Side-chain replacements in a minibinder against a DUF22 domain-containing protein

A tryptophan projects from a helix of the target, a DUF22 domain-containing protein, and meets a loop of the 66-residue minibinder reviewed here. Nothing has been tested at the bench: the structures and all effects on binding are computed predictions.

Target sequence: MSGDTLTDFFGDVIHSYTRADAIRDGVLVELPAKICQEAGIVVPVAVTSGVWSLVAPGNIDEMPCQSVEGRMWDLLWMFTCTARASKGMRRSTIHFKCAFIVSRAAPGGVVLTETRTETLRAACGPGDDGEPVITIMLPGED

Starting binder: SLPLRAALSAVVIAAQRGEDTEPRFQQFRDVVRDARSLPLTDSQRARISSSQARFNVFERAIRAAQ

Computed backbone of the complex, before any changes:
Amino acid sequence: MSGDTLTDFFGDVIHSYTRADAIRDGVLVELPAKICQEAGIVVPVAVTSGVWSLVAPGNIDEMPCQSVEGRMWDLLWMFTCTARASKGMRRSTIHFKCAFIVSRAAPGGVVLTETRTETLRAACGPGDDGEPVITIMLPGED
Amino acid sequence: SLPLRAALSAVVIAAQRGEDTEPRFQQFRDVVRDARSLPLTDSQRARISSSQARFNVFERAIRAAQ
């Protein structure tokens, strides 16, 4: 089981697994509030470890003009733009796309760099204290 | 729709590959223009302006090398 909805760690113990537990365990990575606010998001945002691998890949230093902070902002900005355009206020879930620069090693010591567009899902729901929070995940991670 | 950091990197990548950079220059300018057409906070405006400034440095260097 990967980053299911917060309700699905379940099922036989009331209050058994919290968002705080998921962040402590590294199942979710909470994004700094400052960068979320810069992207126009006033509620806490966390991403699944799968999404974090897109934001902070181990080979990021091989990618021109890339940084973890810049990729975080790009992710949050694309979510914000999609949310603004979609009028998805009736739904707690929005799908959006974000393009990432990715690099990989190829034969002969060549580094291949390309743009890869990922589809992502953002879910808004109650945090551990009932406050609105956002979780960003890969489509298959609910 | 390409986010700012990805659009900036695409400029550098095209230059490194010896490709025509003019489409990437225009793509970046379009991304910035579209972003600036939105109601932005001061913080969002500052980040876009910082990216524009960085692009201007890269564009100048790339054109000088051609």

That tryptophan is target Trp77, and the binder's Leu38, Leu40 and Gln44 gather around it. The binder's first helix runs past target Asp74, the Pro64–Cys65–Gln66 loop and the strand residues Ile101 and Thr113. Its third helix faces target Glu38, Glu69 and Trp73. Each candidate is made from the current lead, initially the starting binder, and compared with it.

The first replacement is Arg5Ser, in the binder's first helix. Arg5 lies along target Gln66 and hydrogen-bonds to the Cys65 backbone, while its own backbone bonds to Gln66 and Asp74. The candidate ranks far higher and becomes the current lead. Serine keeps the main-chain bonds to Gln66 and Asp74 and adds a side-chain bond to Asp74, although binder Ala6 loses its backbone bond to that residue. A short hydroxyl group probably suits this spot beside the carboxylate better than a long side chain.

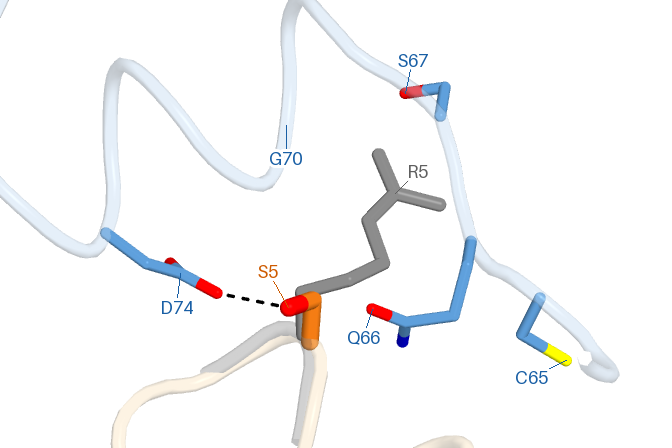
Arg5Ser, with the old side chain in gray, the new one in orange and target residues, including Cys65, Gln66 and Asp74, in blue. The close-ups each come from a single predicted structure, whose polar contacts are dashed; the discussion ignores those that don't recur across predictions.

Ala35Ser alters a second-helix residue that only grazes target Trp77. It scores below the current lead. Serine is just as marginal a contact, and among several shifts elsewhere, binder Ser5 loses its backbone bond to target Asp74. Serine's weaker preference for helices may contribute.

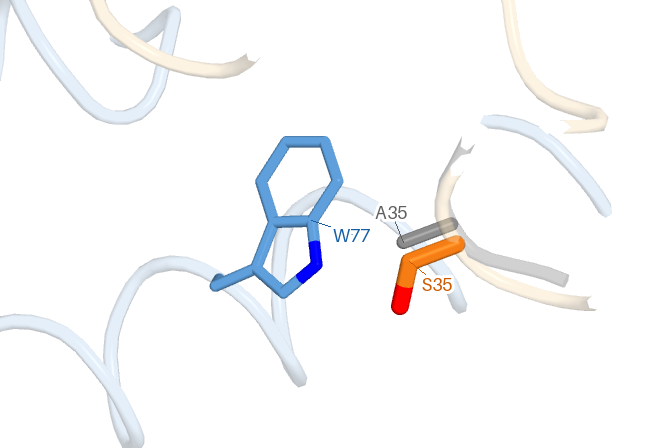
Ala35Ser beside target Trp77.

Ser9Trp replaces a first-helix serine that hydrogen-bonds to target Gln66 and the Pro64 backbone and rests against Ile101. The change is predicted to be severely damaging. No reliable bound arrangement emerges, so the new contacts are unknown. An indole is probably too large for the space between the target's loop and strand, and it cannot reproduce the hydroxyl's bonding.

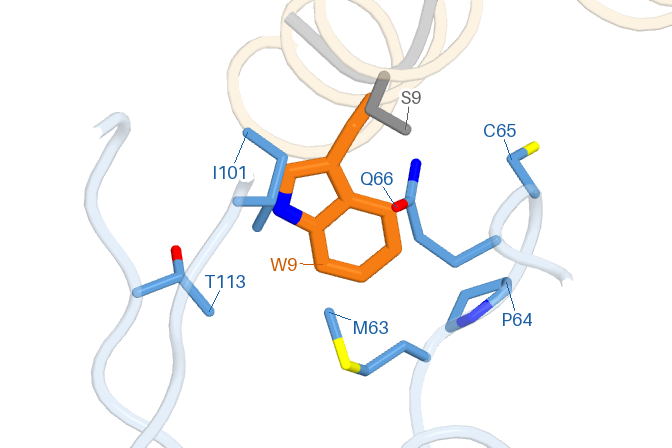
Ser9Trp with target Pro64, Cys65, Gln66, Ile101 and Thr113.

Ser5Lys exchanges the serine bonded to target Gln66 and Asp74 for a long, positively charged residue. This candidate ranks far lower. Lysine retains the backbone bonds and lies against target Gly70 and Asp74, but the side-chain hydrogen bond is gone and no salt bridge takes its place. Since arginine also trails serine, the position seems to reward a compact hydrogen-bonding group more than a complementary charge.

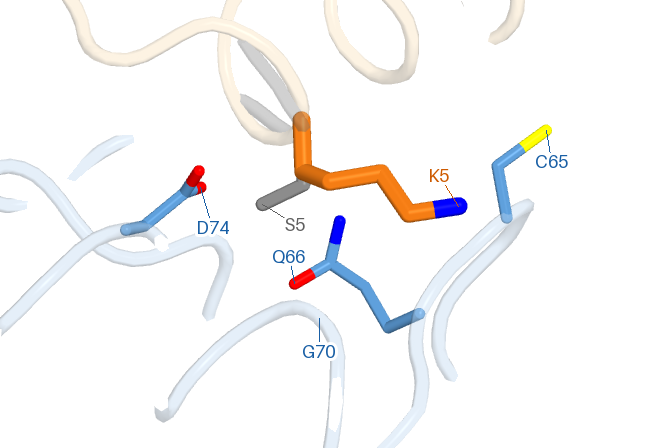
Ser5Lys near target Gln66, Gly70 and Asp74.

In the binder loop before the third helix, Leu40Phe changes a leucine that sits against target Trp77. The result scores far below the current lead. The binder can no longer be placed with confidence, so any explanation is tentative, but a rigid, flat ring may not fit where the branched leucine does.

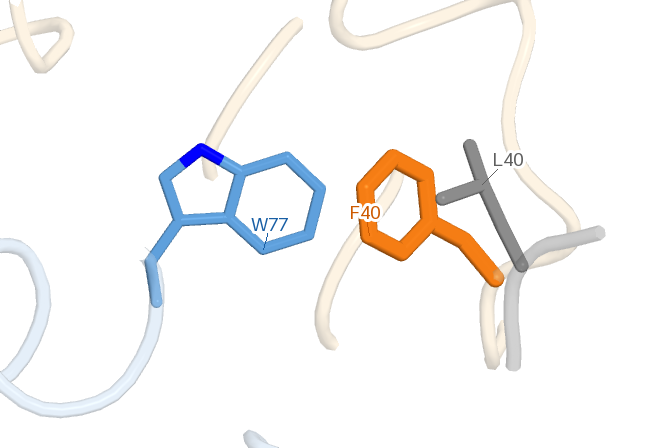
Leu40Phe and target Trp77.

Ser43Lys, in the third helix, replaces a serine in contact with target Glu38. It ranks lower. Lysine touches the same glutamate without forming a salt bridge, and binder Gln44 gains a bond to the Glu38 backbone. These contacts do not explain the decline.

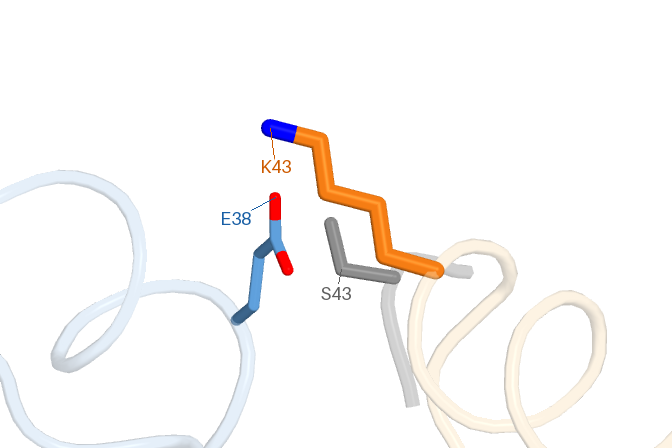
Ser43Lys next to target Glu38.

Ala35Leu puts a larger hydrophobic group where alanine hardly reaches target Trp77. The prediction is that this is damaging. Leucine does settle against the tryptophan, but binder Ser43 loses contact with target Glu38, and binder Gln44 moves its bond from the target's Ala39 backbone to that of Glu38. With serine also ranking lower, alanine may best preserve the local arrangement of the helices.

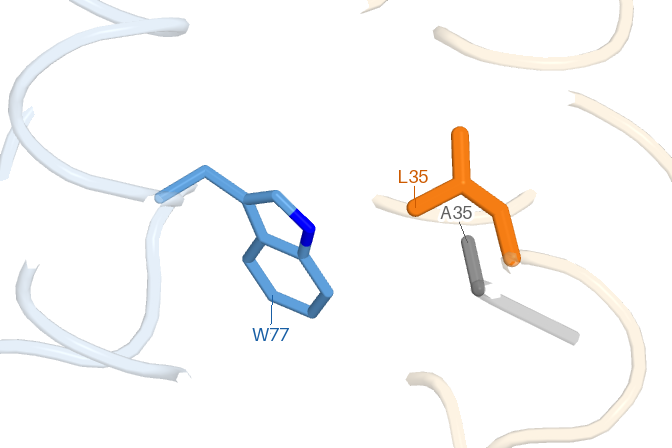
Ala35Leu alongside target Trp77.

At the binder's N-terminus, Ser1Trp replaces a residue that just brushes target Met78. The candidate scores below the current lead. Tryptophan spreads over target Met78 and Cys81, while binder Ser5 loses its backbone bond to Asp74. The added peripheral contact may come at the cost of seating the first helix less well.

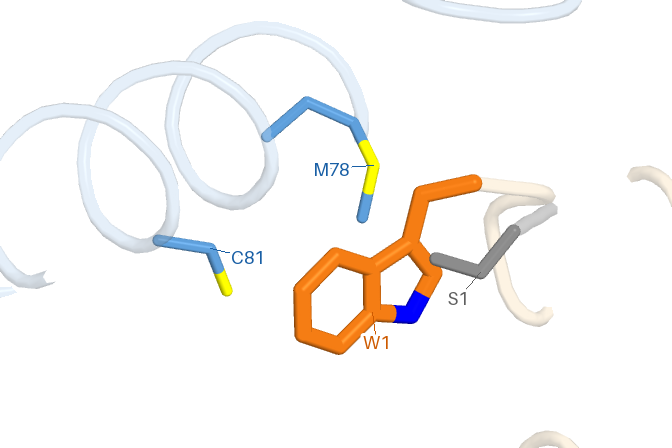
Ser1Trp with target Met78 and Cys81.

Leu4Pro, near the start of the first helix, replaces a leucine that leans on target Trp73. It ranks lower. Proline makes only glancing contact with target Trp73, Asp74 and Trp77. The binder's Ser5 loses its side-chain bond to Asp74, and its Leu8 and Val12 lose contact with target Cys65 and Pro64, respectively, suggesting a disturbance that travels along the helix.

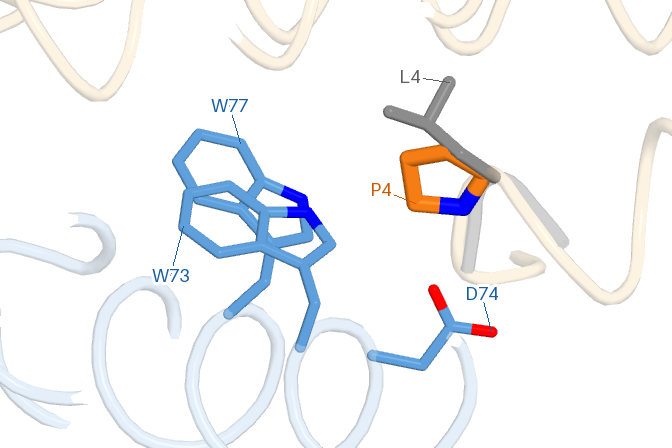
Leu4Pro near target Trp73, Asp74 and Trp77.

Arg47Thr changes a third-helix arginine that forms salt bridges with target Glu38 and Glu69 and lies against Trp73. This is predicted to be strongly damaging. Threonine keeps only the tryptophan contact, and binder Val12 separates from target Pro64. A short, neutral side chain is probably a poor partner for this acidic patch.

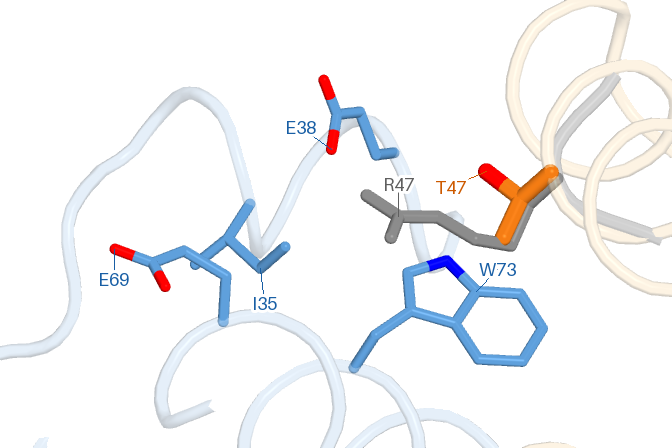
Arg47Thr among target Ile35, Glu38, Glu69 and Trp73.

Ala10Leu enlarges a first-helix residue that has no consistent contact with the target. The candidate scores above the current lead and takes its place, carrying Arg5Ser/Ala10Leu. Leucine reaches target Ile101, which binder Ile13 ceases to touch, and the backbone of binder Pro39 gains a bond to target Arg84. Better hydrophobic cover of the strand's isoleucine is the likely benefit.

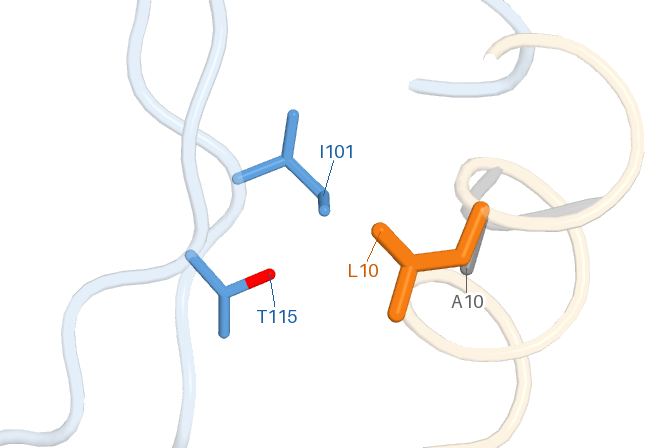
Ala10Leu with target Ile101 and Thr115.

Pro3Asn replaces the proline just ahead of the first helix, which nestles against target Asp74, Met78 and Ala99. It ranks lower. Asparagine keeps those contacts and even adds hydrogen bonds to Asp74 and the Ala99 backbone. The new bonds may not repay the loss of proline's rigidity and the cost of stripping water from an amide.

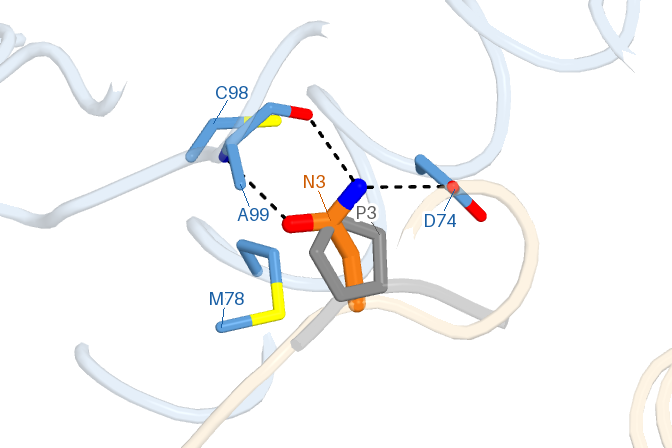
Pro3Asn beside target Asp74, Met78, Cys98 and Ala99.

Ala6Thr modifies a first-helix alanine that touches target Ile101. The replacement is predicted to be advantageous, and the current lead becomes Arg5Ser/Ala6Thr/Ala10Leu. Threonine stays against Ile101, extends to target Ala99 and hydrogen-bonds to that residue's backbone. Its combination of methyl and hydroxyl groups seems well matched to a strand offering both nonpolar side chains and accessible backbone.

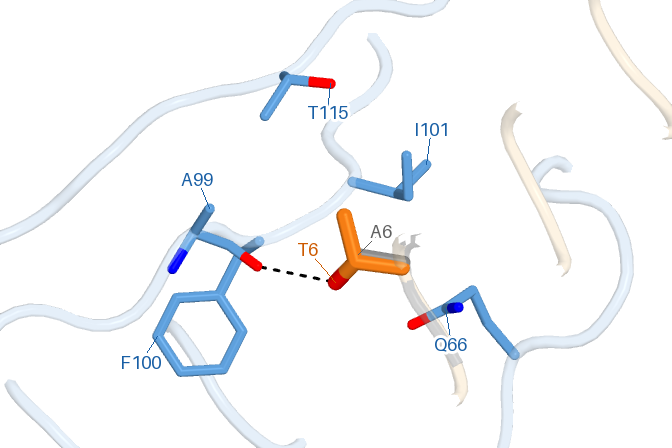
Ala6Thr with target Gln66, Ala99, Phe100 and Ile101.

Leu8Tyr introduces an aromatic ring where a first-helix leucine meets target Cys65. The candidate ranks about level with the current lead and is not carried forward. Tyrosine holds the same contact, but binder Phe58 loses target Cys65 and binder Val12 loses target Pro64. The ring may simply redistribute packing around this loop.

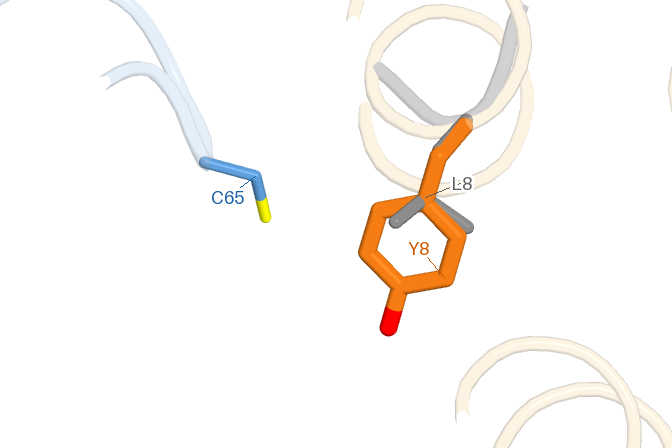
Leu8Tyr next to target Cys65.

Ser43Ala removes the hydroxyl from the binder serine that adjoins target Glu38. It is predicted to be tolerated, with no real gain, so serine stays. Alanine makes the same contact, which suggests that the hydroxyl contributes little.

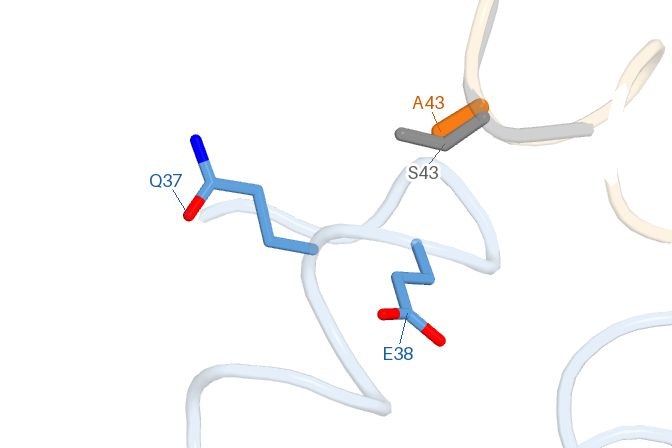
Ser43Ala near target Gln37 and Glu38.

Arg47Lys substitutes another basic residue for the arginine that pairs with target Glu38 and Glu69 and contacts Trp73. It scores about the same, and the current lead keeps arginine. Lysine lies against Trp73 without the salt bridges, while binder Ala35 comes into contact with target Trp77. The bridges themselves therefore appear dispensable. What threonine lacks here may be length, positive charge near the glutamates, or both.

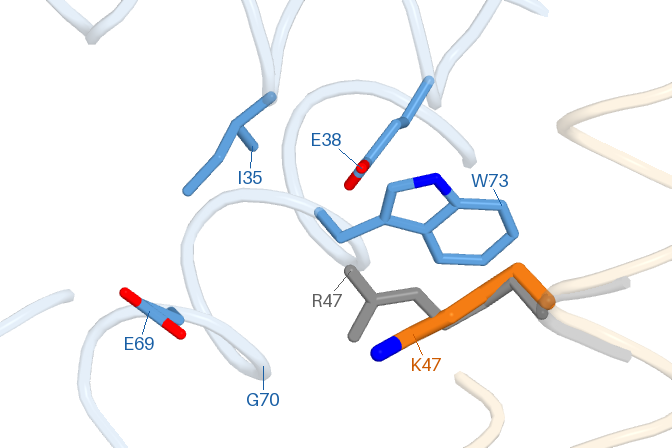
Arg47Lys among target Glu38, Glu69, Gly70 and Trp73.

Ser43Pro places a proline at the binder position where serine touches target Glu38. The ranking is essentially unchanged, and the current lead stands. Proline maintains the contact. It often disrupts helices, but this position is near the beginning of the third helix, where its missing backbone amide hydrogen probably matters little.

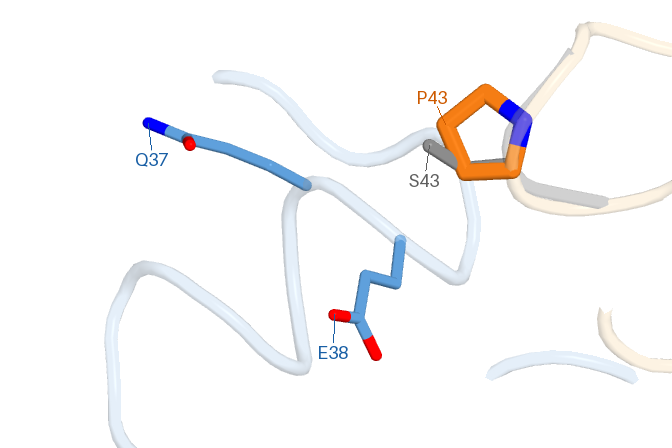
Ser43Pro with target Gln37 and Glu38.

Ser43Lys is now made in a binder containing Thr6 and Leu10, with serine still against target Glu38. This candidate scores on a par with the current lead and is not adopted. Lysine contacts Glu38 and hydrogen-bonds to target Gln37. That bond might offset the earlier penalty, but lysine offers no advantage in either background.

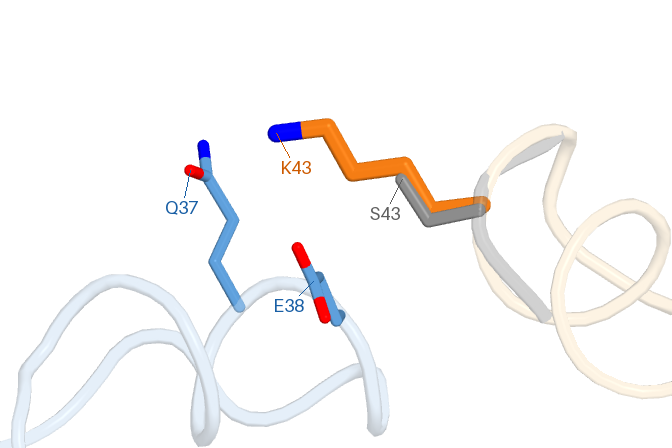
Ser43Lys beside target Gln37 and Glu38.

Gln16Lys changes a first-helix glutamine that only skims target Pro64. It is predicted to be tolerated, leaving the current lead in place. Lysine is equally peripheral, which probably explains why the added charge makes little difference.

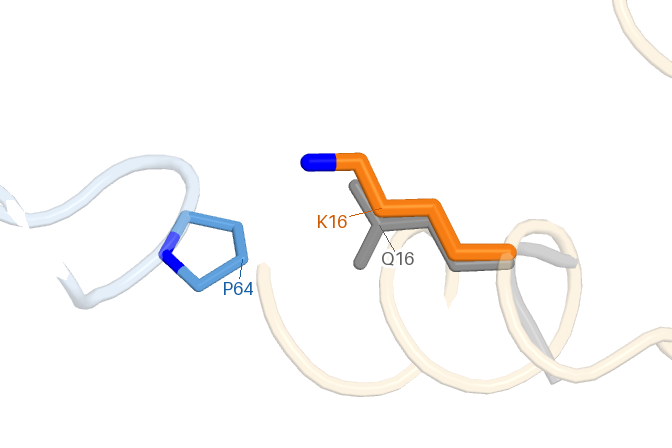
Gln16Lys near target Pro64.

The best design overall is Arg5Ser/Ala6Thr/Ala10Leu, which ranks far higher than the starting binder and has a confidently predicted interface.

Final binder: SLPLSTALSLVVIAAQRGEDTEPRFQQFRDVVRDARSLPLTDSQRARISSSQARFNVFERAIRAAQ

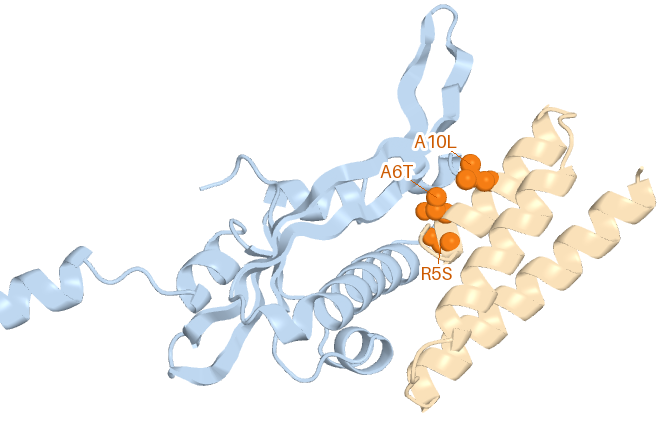
The final complex, with the target in pale blue, the binder in pale orange and the side chains changed by Arg5Ser/Ala6Thr/Ala10Leu as orange spheres.

Against this target, the predictions favor a first helix that combines small hydroxyl-bearing residues with aliphatic ones. Serine at binder position 5 bonds to target Asp74 and Gln66, serine at 9 to Gln66 and the Pro64 backbone, and threonine at 6 to the Ala99 backbone, while leucine at 10 covers Ile101. The binder's Pro3, Leu4, Ala35 and Leu40, which face the target helix bearing Trp73 and Trp77, each outrank the alternatives tried. At binder position 47, a long, basic side chain, either arginine or lysine, is preferred beside target Trp73 and the glutamates.

The predictions leave some freedom for tyrosine at binder position 8, lysine at 16, and alanine or proline at 43. They weigh most heavily against long basic residues at 5, tryptophan at 9, phenylalanine at 40 and threonine at 47. Extra contact alone is a poor guide, since tryptophan at 1, asparagine at 3 and leucine at 35 all add local interactions and still rank lower.